Mutations at a nanobody interface with a DUF3343 domain-containing protein

Target, a DUF3343 domain-containing protein from Bacillota: MNRYIATFYTHLSALLSFQALQNADIPVRMLPVPRTLSSSCGTCVQFSAETDCRALLDTDTEAIYLAGTTGYILLWRSET
Starting nanobody, the first parent, with residues counted sequentially along the chain: EVQLVESGGGLVQAGGSLRLSCVASGIIVEDHFIAWYRQPPGNERDWVATIYLEYTLYADSVKGRFTVSRDNAKNTLYLQMNSLEPEDTATYYCWDNEDDIWGQGTLVTVSS

Predicted complex (target, then binder):
């Protein structure tokens, strides 16, 4: 199990991605984007899974991070 | 000036109900992404529920017991909390994502 944070370009993208993760029974919560991260939308989702669950996240996902004990590691960022 | 004011907290026995209000000024809540958070004693704030456009979302721990709603005429959000458990004891806040503004919070204490 890994902890991930996904950031989004829009509120709707965050909301839809949360619903998809929750409907897949992936432990997920919303939170304000941590101050150490930069994001277009001030809300992100944090989830725990074996993978980054990219197929469940909305197409307007901005970035995916691995959440560690000391910080965040960028795993993927949208090309725009 | 954007302000959010929570009210409706209090002491309630387990199994009881409370209705919290979040009155907003300086914004129109209808189109804002506004969420309820709670901070249990000695813990970090944790997400409870979000209302945005026609969508309502709930944390697993409150789904089926809590209902978030909006009254646009009063520029107010509500959190109806039913079947309260001692684990629901917390200070409850509303948060306006666009302005990154928090209310001062309202304390809910659920006794066993």
């Amino acid at each position: 199990m890994n902890r991930y944070i996904a950031t989004f370009y829009t509120h709707l993208s965050a909301l839809l991605s949360f619903q998809a993760l929750q409907n897949a029974d992936i432990p997920v919560r919303m939170l304000p984007v941590p101050r150490t991260l930069s994001s277009s939308c001030g809300t992100c989702v944090q989830f725990s899974a074996e993978t980054d669950c990219r197929a469940l996240l909305d197409t307007d996902t901005e970035a995916i991070y691995l959440a560690g004990t000391t910080g965040y590691i960028l795993l993927w960022r949208s090309e725009t | 000036e954007v302000q959010l004011v929570e009210s409706g907290g209090g002491l309630v026995q387990a199994g009881g109900s409370l209705r919290l209000s979040c009155v907003a000024s300086g914004i129109i809540v209808e189109d804002h992404f506004i969420a309820w958070y709670r901070q249990p004693p000695g813990n970090e704030r944790d997400w409870v529920a979000t209302i945005y456009l026609e969508y309502t979302l709930y944390a697993d721990s409150v789904k089926g017991r809590f209902t978030v709603s909006r009254d646009n005429a009063k520029n107010t959000l509500y959190l109806q909390m039913n079947s309260l458990e001692p684990e629901d004891t917390a200070t409850y806040y509303c948060w306006d994502n666009e302005d990154d503004i928090w209310g001062q919070g309202t304390l809910v204490t659920v006794s066993s």
No measured affinities support what follows; the structures and the outcomes alike are computed predictions.

1. Q: Asn97 lies in CDR3 of the binder. What does p.Asn97Ile do, putting a branched, apolar side chain where a polar amide was?
A: It brings a large predicted loss, and the parent keeps Asn97. In the parent, the Asn97 side chain hydrogen-bonds to both the backbone and the side chain of the target's Thr43, and it also touches target residues His11 and Gly42. With Ile97 the model finds no placement it can trust, so no new contacts can be read. A likely reason is that isoleucine's side chain cannot form hydrogen bonds, leaving Thr43 without its polar partner.

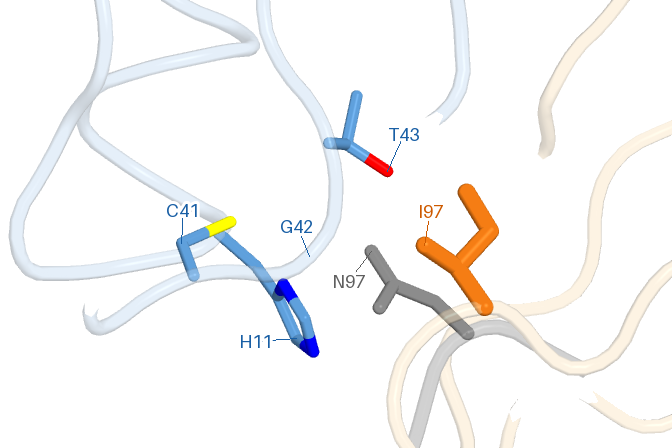
Close-up of p.Asn97Ile laid onto the parent's pose, with the old side chain in gray, the new one in orange and target residues His11, Cys41, Gly42 and Thr43 in blue. Each close-up shows one of several predicted models, with close polar atoms joined by dashes; the text follows the consensus of the predictions, so the two can differ.

2. Q: Further along CDR3 is Asp100. How does the design fare with p.Asp100Ser, which trades a negative charge for a small hydroxyl?
A: The two come out level in the prediction, and the parent stays as it was, with Asp100. That aspartate forms a salt bridge with the target's Arg35, while Ser100 has no lasting contact with the target. The binder's Asn97 also loses its contact with His11. Since removing the charge costs so little, this salt bridge probably adds little to the predicted binding.

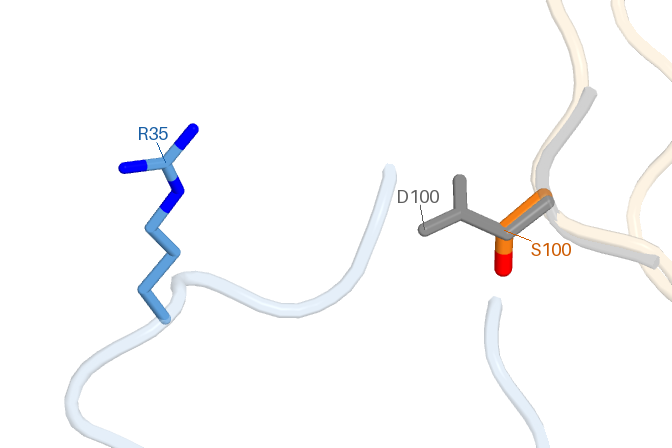
Close-up of p.Asp100Ser, with target residue Arg35.

3. Q: Ile34 is in CDR1. What follows from p.Ile34Met, which swaps a branched apolar side chain for a longer, more flexible one?
A: The design comes out ahead in the prediction, so Met34 is carried forward into the new parent. The contacts don't show why. Neither Ile34 nor Met34 steadily touches the target, and the one listed change nearby is a loss: Asn97 no longer packs against His11. The effect may be indirect, through the binder's own structure, but the model's contacts cannot confirm that.

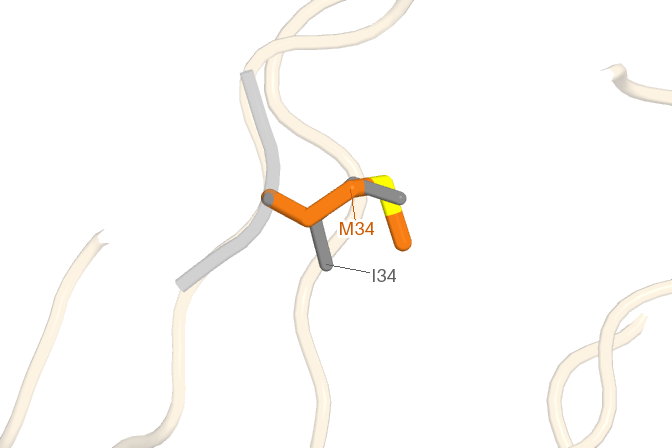
Close-up of p.Ile34Met, where no target residue is close enough to be drawn.

4. Q: Tyr52 belongs to CDR2. What does p.Tyr52His do, keeping a ring but making it smaller and more polar?
A: A large predicted loss follows, and Tyr52 stays in the parent. There, its broad ring rests against His11 and Leu15 of the target. The histidine design has no pose reliable enough to say which contacts survive. The smaller, more polar ring is probably a poorer partner for the apolar side chain of Leu15.

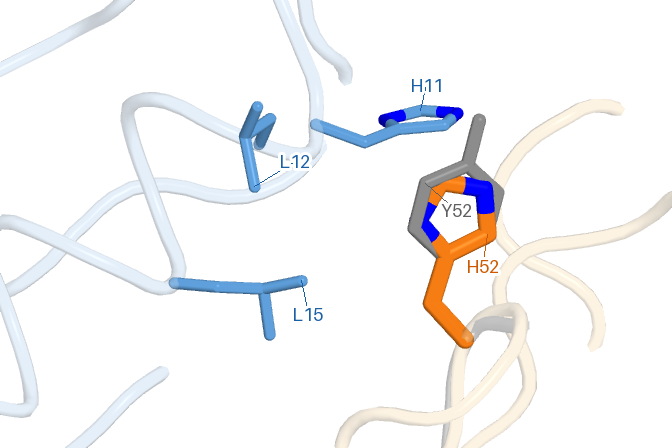
Close-up of p.Tyr52His laid onto the parent's pose, with target residues His11, Leu12 and Leu15.

5. Q: Also in CDR2, Tyr55 is changed by p.Tyr55Ile. Can a compact apolar side chain stand in for a long aromatic one?
A: Not according to the model, which gives a large predicted loss; the parent retains Tyr55. The tyrosine packs against two target leucines, Leu12 and Leu15, but Ile55 reaches only Leu15. Elsewhere in CDR2, the binder's Leu57 loses its contact with the target's Met30. Isoleucine is shorter than tyrosine, which may be why the contact with Leu12 disappears.

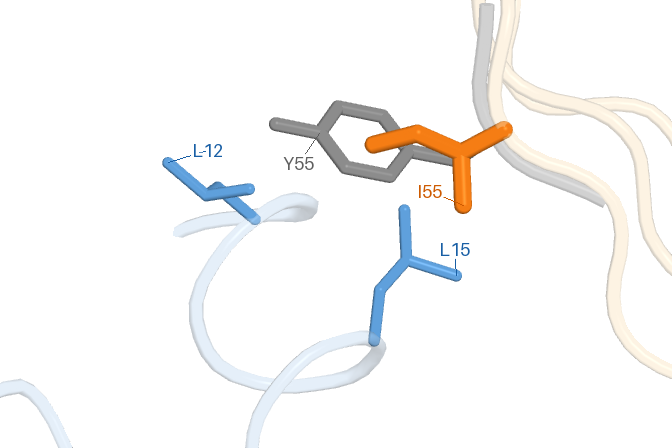
Close-up of p.Tyr55Ile, with target residues Leu12 and Leu15.

6. Q: Glu98 is the CDR3 neighbour of Asn97. What changes with p.Glu98Asp, which keeps the acid but shortens the side chain?
A: There is a predicted gain, and Asp98 joins Met34 in the new parent. Glutamate and aspartate make the same kinds of contact, each hydrogen-bonding to the target's His11 and packing against it. Asn97, meanwhile, loses a hydrogen bond to His11. The acidic group is preserved, which fits the retained contacts, but nothing in them accounts for the improvement itself.

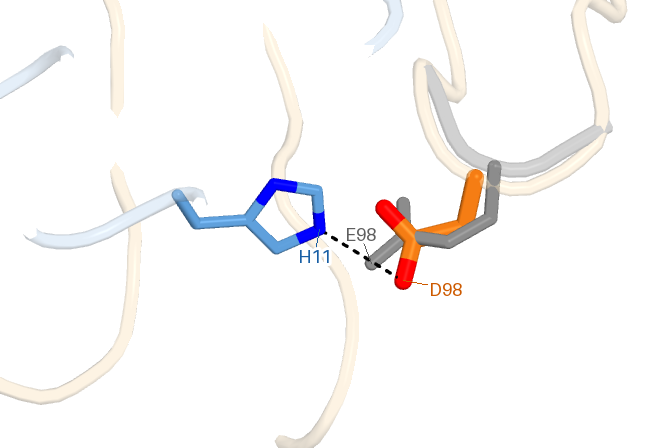
Close-up of p.Glu98Asp, with target residue His11.

7. Q: Position 52 in CDR2 is changed again, this time by p.Tyr52Thr. What happens when the ring is removed altogether?
A: The design falls far behind in the prediction, so Tyr52 remains. In the parent, this tyrosine still covers His11 and Leu15 on the target. With Thr52 the model does not settle on a dependable pose, and the fate of those contacts is unknown. Threonine is much smaller and has no aromatic surface, so it probably cannot fill the space tyrosine occupies.

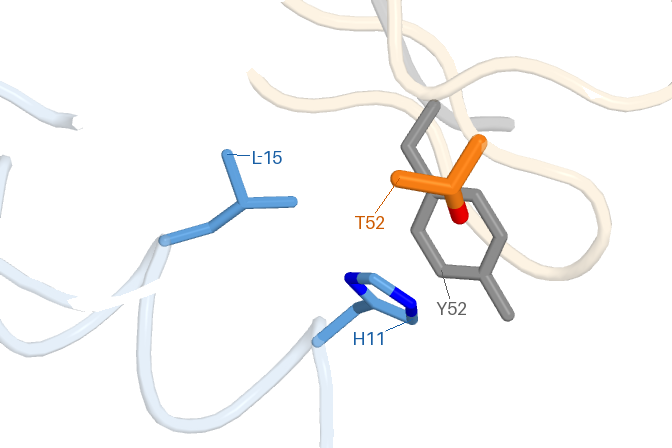
Close-up of p.Tyr52Thr, with target residues His11 and Leu15.

8. Q: Thr50 sits at the start of CDR2. What does p.Thr50Val do, given that the two side chains are similar in size but valine has no hydroxyl?
A: It causes a large predicted loss, and the parent keeps Thr50. The threonine packs against the target's Met30, whereas Val50 makes only faint contact with Met30 and Leu15. The binder's Phe33 and Leu57 both lose their own contacts with Met30. The loss therefore coincides with looser packing around that methionine, though the contacts don't show why so modest a swap would cause it.

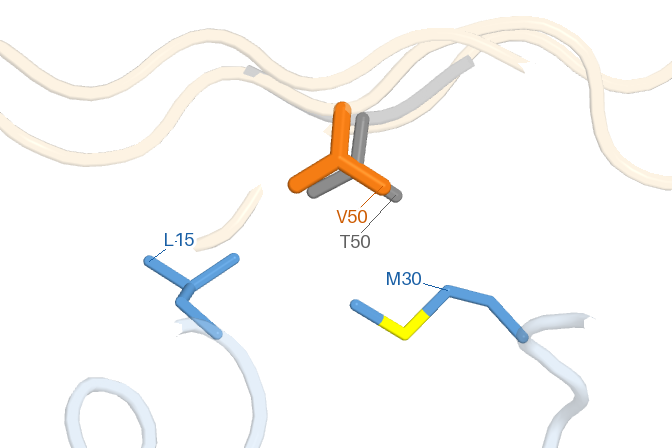
Close-up of p.Thr50Val, with target residues Leu15 and Met30.

9. Q: Phe33 is a CDR1 residue. How does the design respond to p.Phe33Asp, which replaces a large aromatic ring with a small, charged group?
A: It responds with a large predicted loss, and Phe33 stays. The phenylalanine packs against His11, Leu15, Met30 and Thr43 of the target; Asp33 keeps only His11, to which it also hydrogen-bonds. Other binder residues shift as well. Tyr55 gains Leu16, Trp95 gains Thr43 and Asn97 gains a hydrogen bond to His11, while Tyr37 loses Leu31 and both Thr50 and Leu57 lose Met30. A small charged group is probably a poor substitute for a broad apolar ring beside Leu15 and Met30.

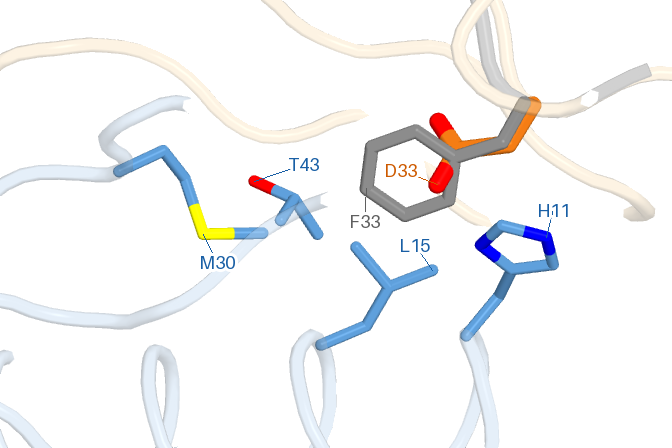
Close-up of p.Phe33Asp, with target residues His11, Leu15, Met30 and Thr43.

10. Q: Leu57 is near the end of CDR2. What does p.Leu57Val do, trimming the side chain while keeping it apolar?
A: This design comes out ahead in the prediction, and the new parent carries Val57 along with Met34 and Asp98. Leucine and valine pack against the same four target residues: Leu15, Phe18, Gln19 and Met30. An apolar side chain suits the mostly hydrophobic patch they form, which fits the unchanged contacts. Why the smaller one should do better is not visible in them.

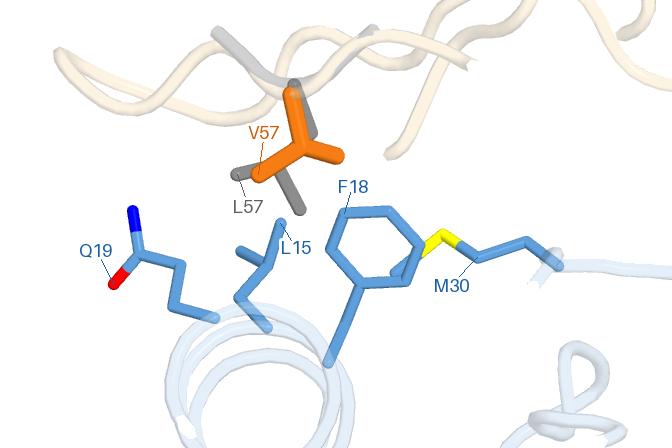
Close-up of p.Leu57Val, with target residues Leu15, Phe18, Gln19 and Met30.

11. Q: In CDR2, p.Tyr52Phe keeps the aromatic ring and removes only its hydroxyl. Does the prediction move?
A: Hardly at all: the design is level with the parent, which keeps Tyr52. Both side chains pack against the target's His11 and Leu15. The hydroxyl therefore seems to matter little here, and the ring appears to do most of the work.

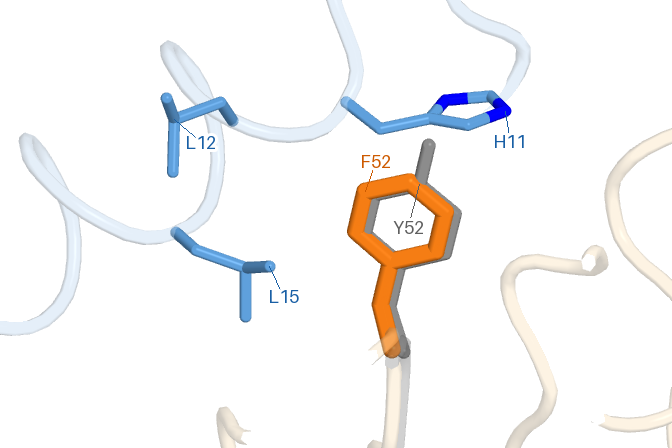
Close-up of p.Tyr52Phe, with target residues His11, Leu12 and Leu15.

12. Q: Position 98 in CDR3 now holds aspartate. What is the effect of p.Asp98Ser, which leaves a small side chain that is polar but uncharged?
A: The design comes out behind in the prediction, by a plain margin, and Asp98 is retained. The aspartate both hydrogen-bonds to and packs against the target's His11. Ser98 loses the hydrogen bond and keeps only a marginal contact with the same histidine. Losing the acidic group probably weakens the pairing with His11.

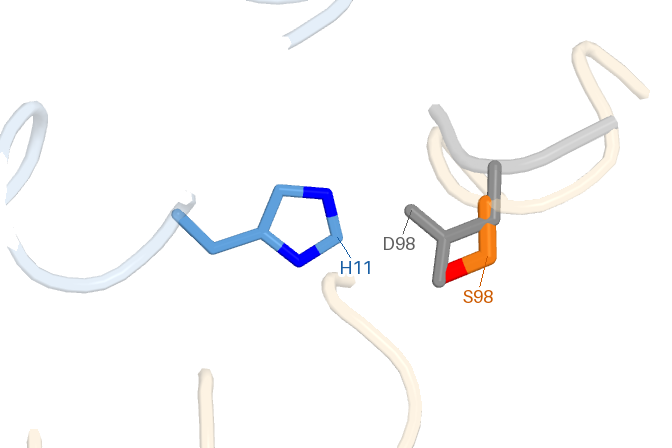
Close-up of p.Asp98Ser, with target residue His11.

13. Q: What does p.Asn97Tyr do in CDR3, where a small amide gives way to a bulky aromatic side chain that still has a polar end?
A: It produces a large predicted loss, and Asn97 stays in the parent. At this stage Asn97 packs against the target's Gly42 and hydrogen-bonds to the backbone and side chain of Thr43. The tyrosine design yields no pose firm enough for its contacts to be described. Tyrosine is far larger than asparagine, so it may simply not fit in the same space.

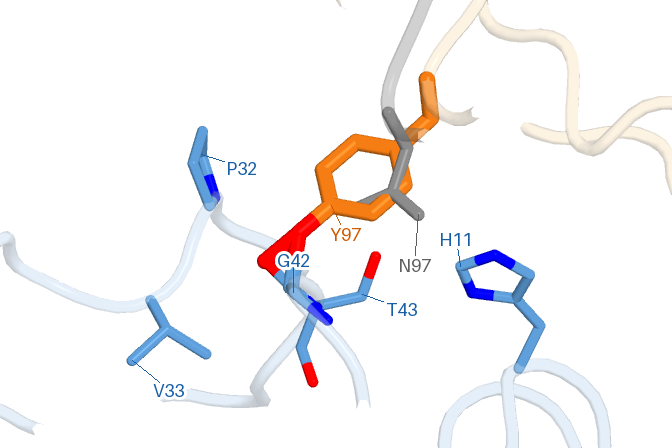
Close-up of p.Asn97Tyr, with target residues His11, Pro32, Val33, Gly42 and Thr43.

14. Q: Next door in CDR3, p.Asp98Phe exchanges a short acid for a large, uncharged ring. How does it fare?
A: It falls far behind in the prediction, leaving Asp98 in place. Phe98 still packs against the target's His11 but no longer hydrogen-bonds to it. Neighbouring Asn97 gains a hydrogen bond to His11 and loses the one to the backbone of Thr43. Phenylalanine's side chain has no polar group to replace the acid, which probably contributes to the loss.

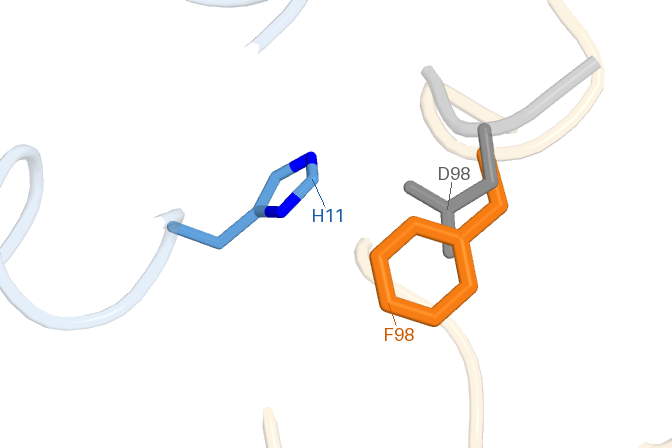
Close-up of p.Asp98Phe, with target residue His11.

15. Q: Tyr55 in CDR2 is revisited with p.Tyr55Arg. What happens when a long, positively charged side chain takes the place of an aromatic one?
A: The prediction shows no real change, and the parent keeps Tyr55. Arg55 packs against Leu12 and Leu15 of the target, just as the tyrosine does. Arginine is long enough to maintain both contacts, so reach may matter more than aromaticity at this position.

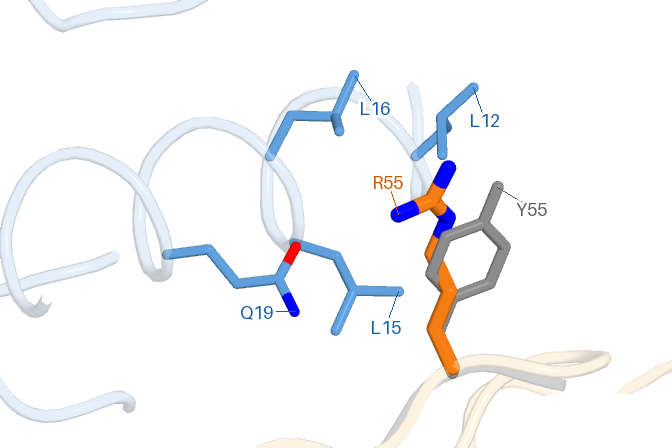
Close-up of p.Tyr55Arg, with target residues Leu12, Leu15, Leu16 and Gln19.

16. Q: Back at position 97 in CDR3, p.Asn97Gln keeps the amide and makes the side chain slightly longer. Is the chemistry enough?
A: It appears not to be, as this too is a large predicted loss, and Asn97 remains. The parent's asparagine contacts Gly42 and forms two hydrogen bonds to Thr43 of the target, one to its backbone and one to its side chain. For Gln97 the model offers no trustworthy placement. The amide is the same, so the extra length is the likely problem.

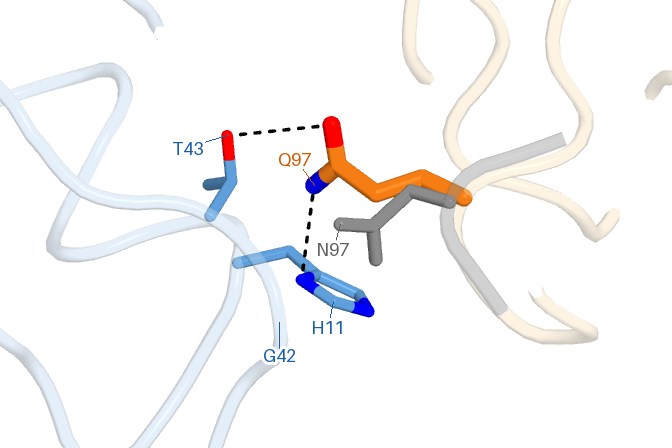
Close-up of p.Asn97Gln, with target residues His11, Gly42 and Thr43.

The overall best is the parent left standing after design 16. It differs from the starting nanobody by p.Ile34Met, p.Glu98Asp and p.Leu57Val, which together give a large predicted gain: EVQLVESGGGLVQAGGSLRLSCVASGIIVEDHFMAWYRQPPGNERDWVATIYLEYTVYADSVKGRFTVSRDNAKNTLYLQMNSLEPEDTATYYCWDNDDDIWGQGTLVTVSS

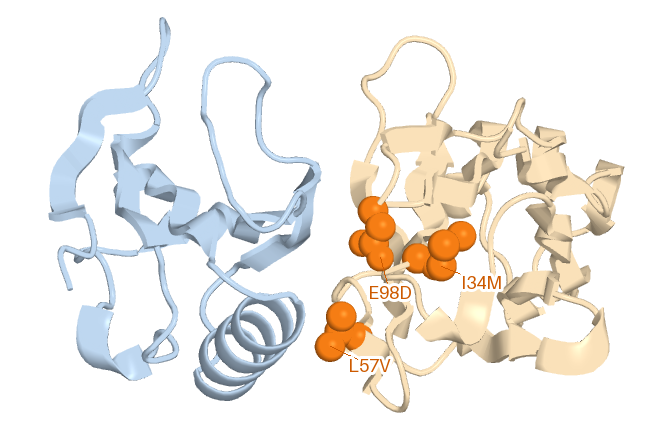
The whole final complex, with the target in pale blue, the binder in pale orange and the side chains that differ from the start as orange spheres.

What this target wants from a binder, as far as the predictions go, is an apolar and aromatic surface with a few well-placed polar groups. They favor an aromatic residue at 52, against His11 and Leu15, where phenylalanine matches tyrosine but histidine and threonine do not. At 55 they favor a long side chain that reaches Leu12 and Leu15; tyrosine and arginine are level, and isoleucine is much poorer. Phe33 is best left as a large apolar ring, since aspartate is the only alternative tried and fares badly. Position 57 suits a compact apolar side chain, with valine ahead of leucine.

The polar positions are more exacting. Asn97, which pairs with Thr43, tolerates none of the three replacements tried: apolar, bulky or just slightly longer. Position 98 favors a short acid facing His11, with aspartate ahead of glutamate, and serine and phenylalanine both behind. Thr50 is best kept beside Met30, at least in preference to valine. The salt bridge from Asp100 to Arg35 looks dispensable, and methionine at 34 helps for reasons the contacts do not reveal.

In the final model, Tyr37, Asp46, Trp47, Tyr58, Asp60, Lys63, Trp95 and Trp102 also touch the target, but none of them is varied here, so their importance remains open. The main things to avoid are a charge in place of Phe33, the loss of the ring at 52, and any change at Asn97 made only because the new side chain looks similar.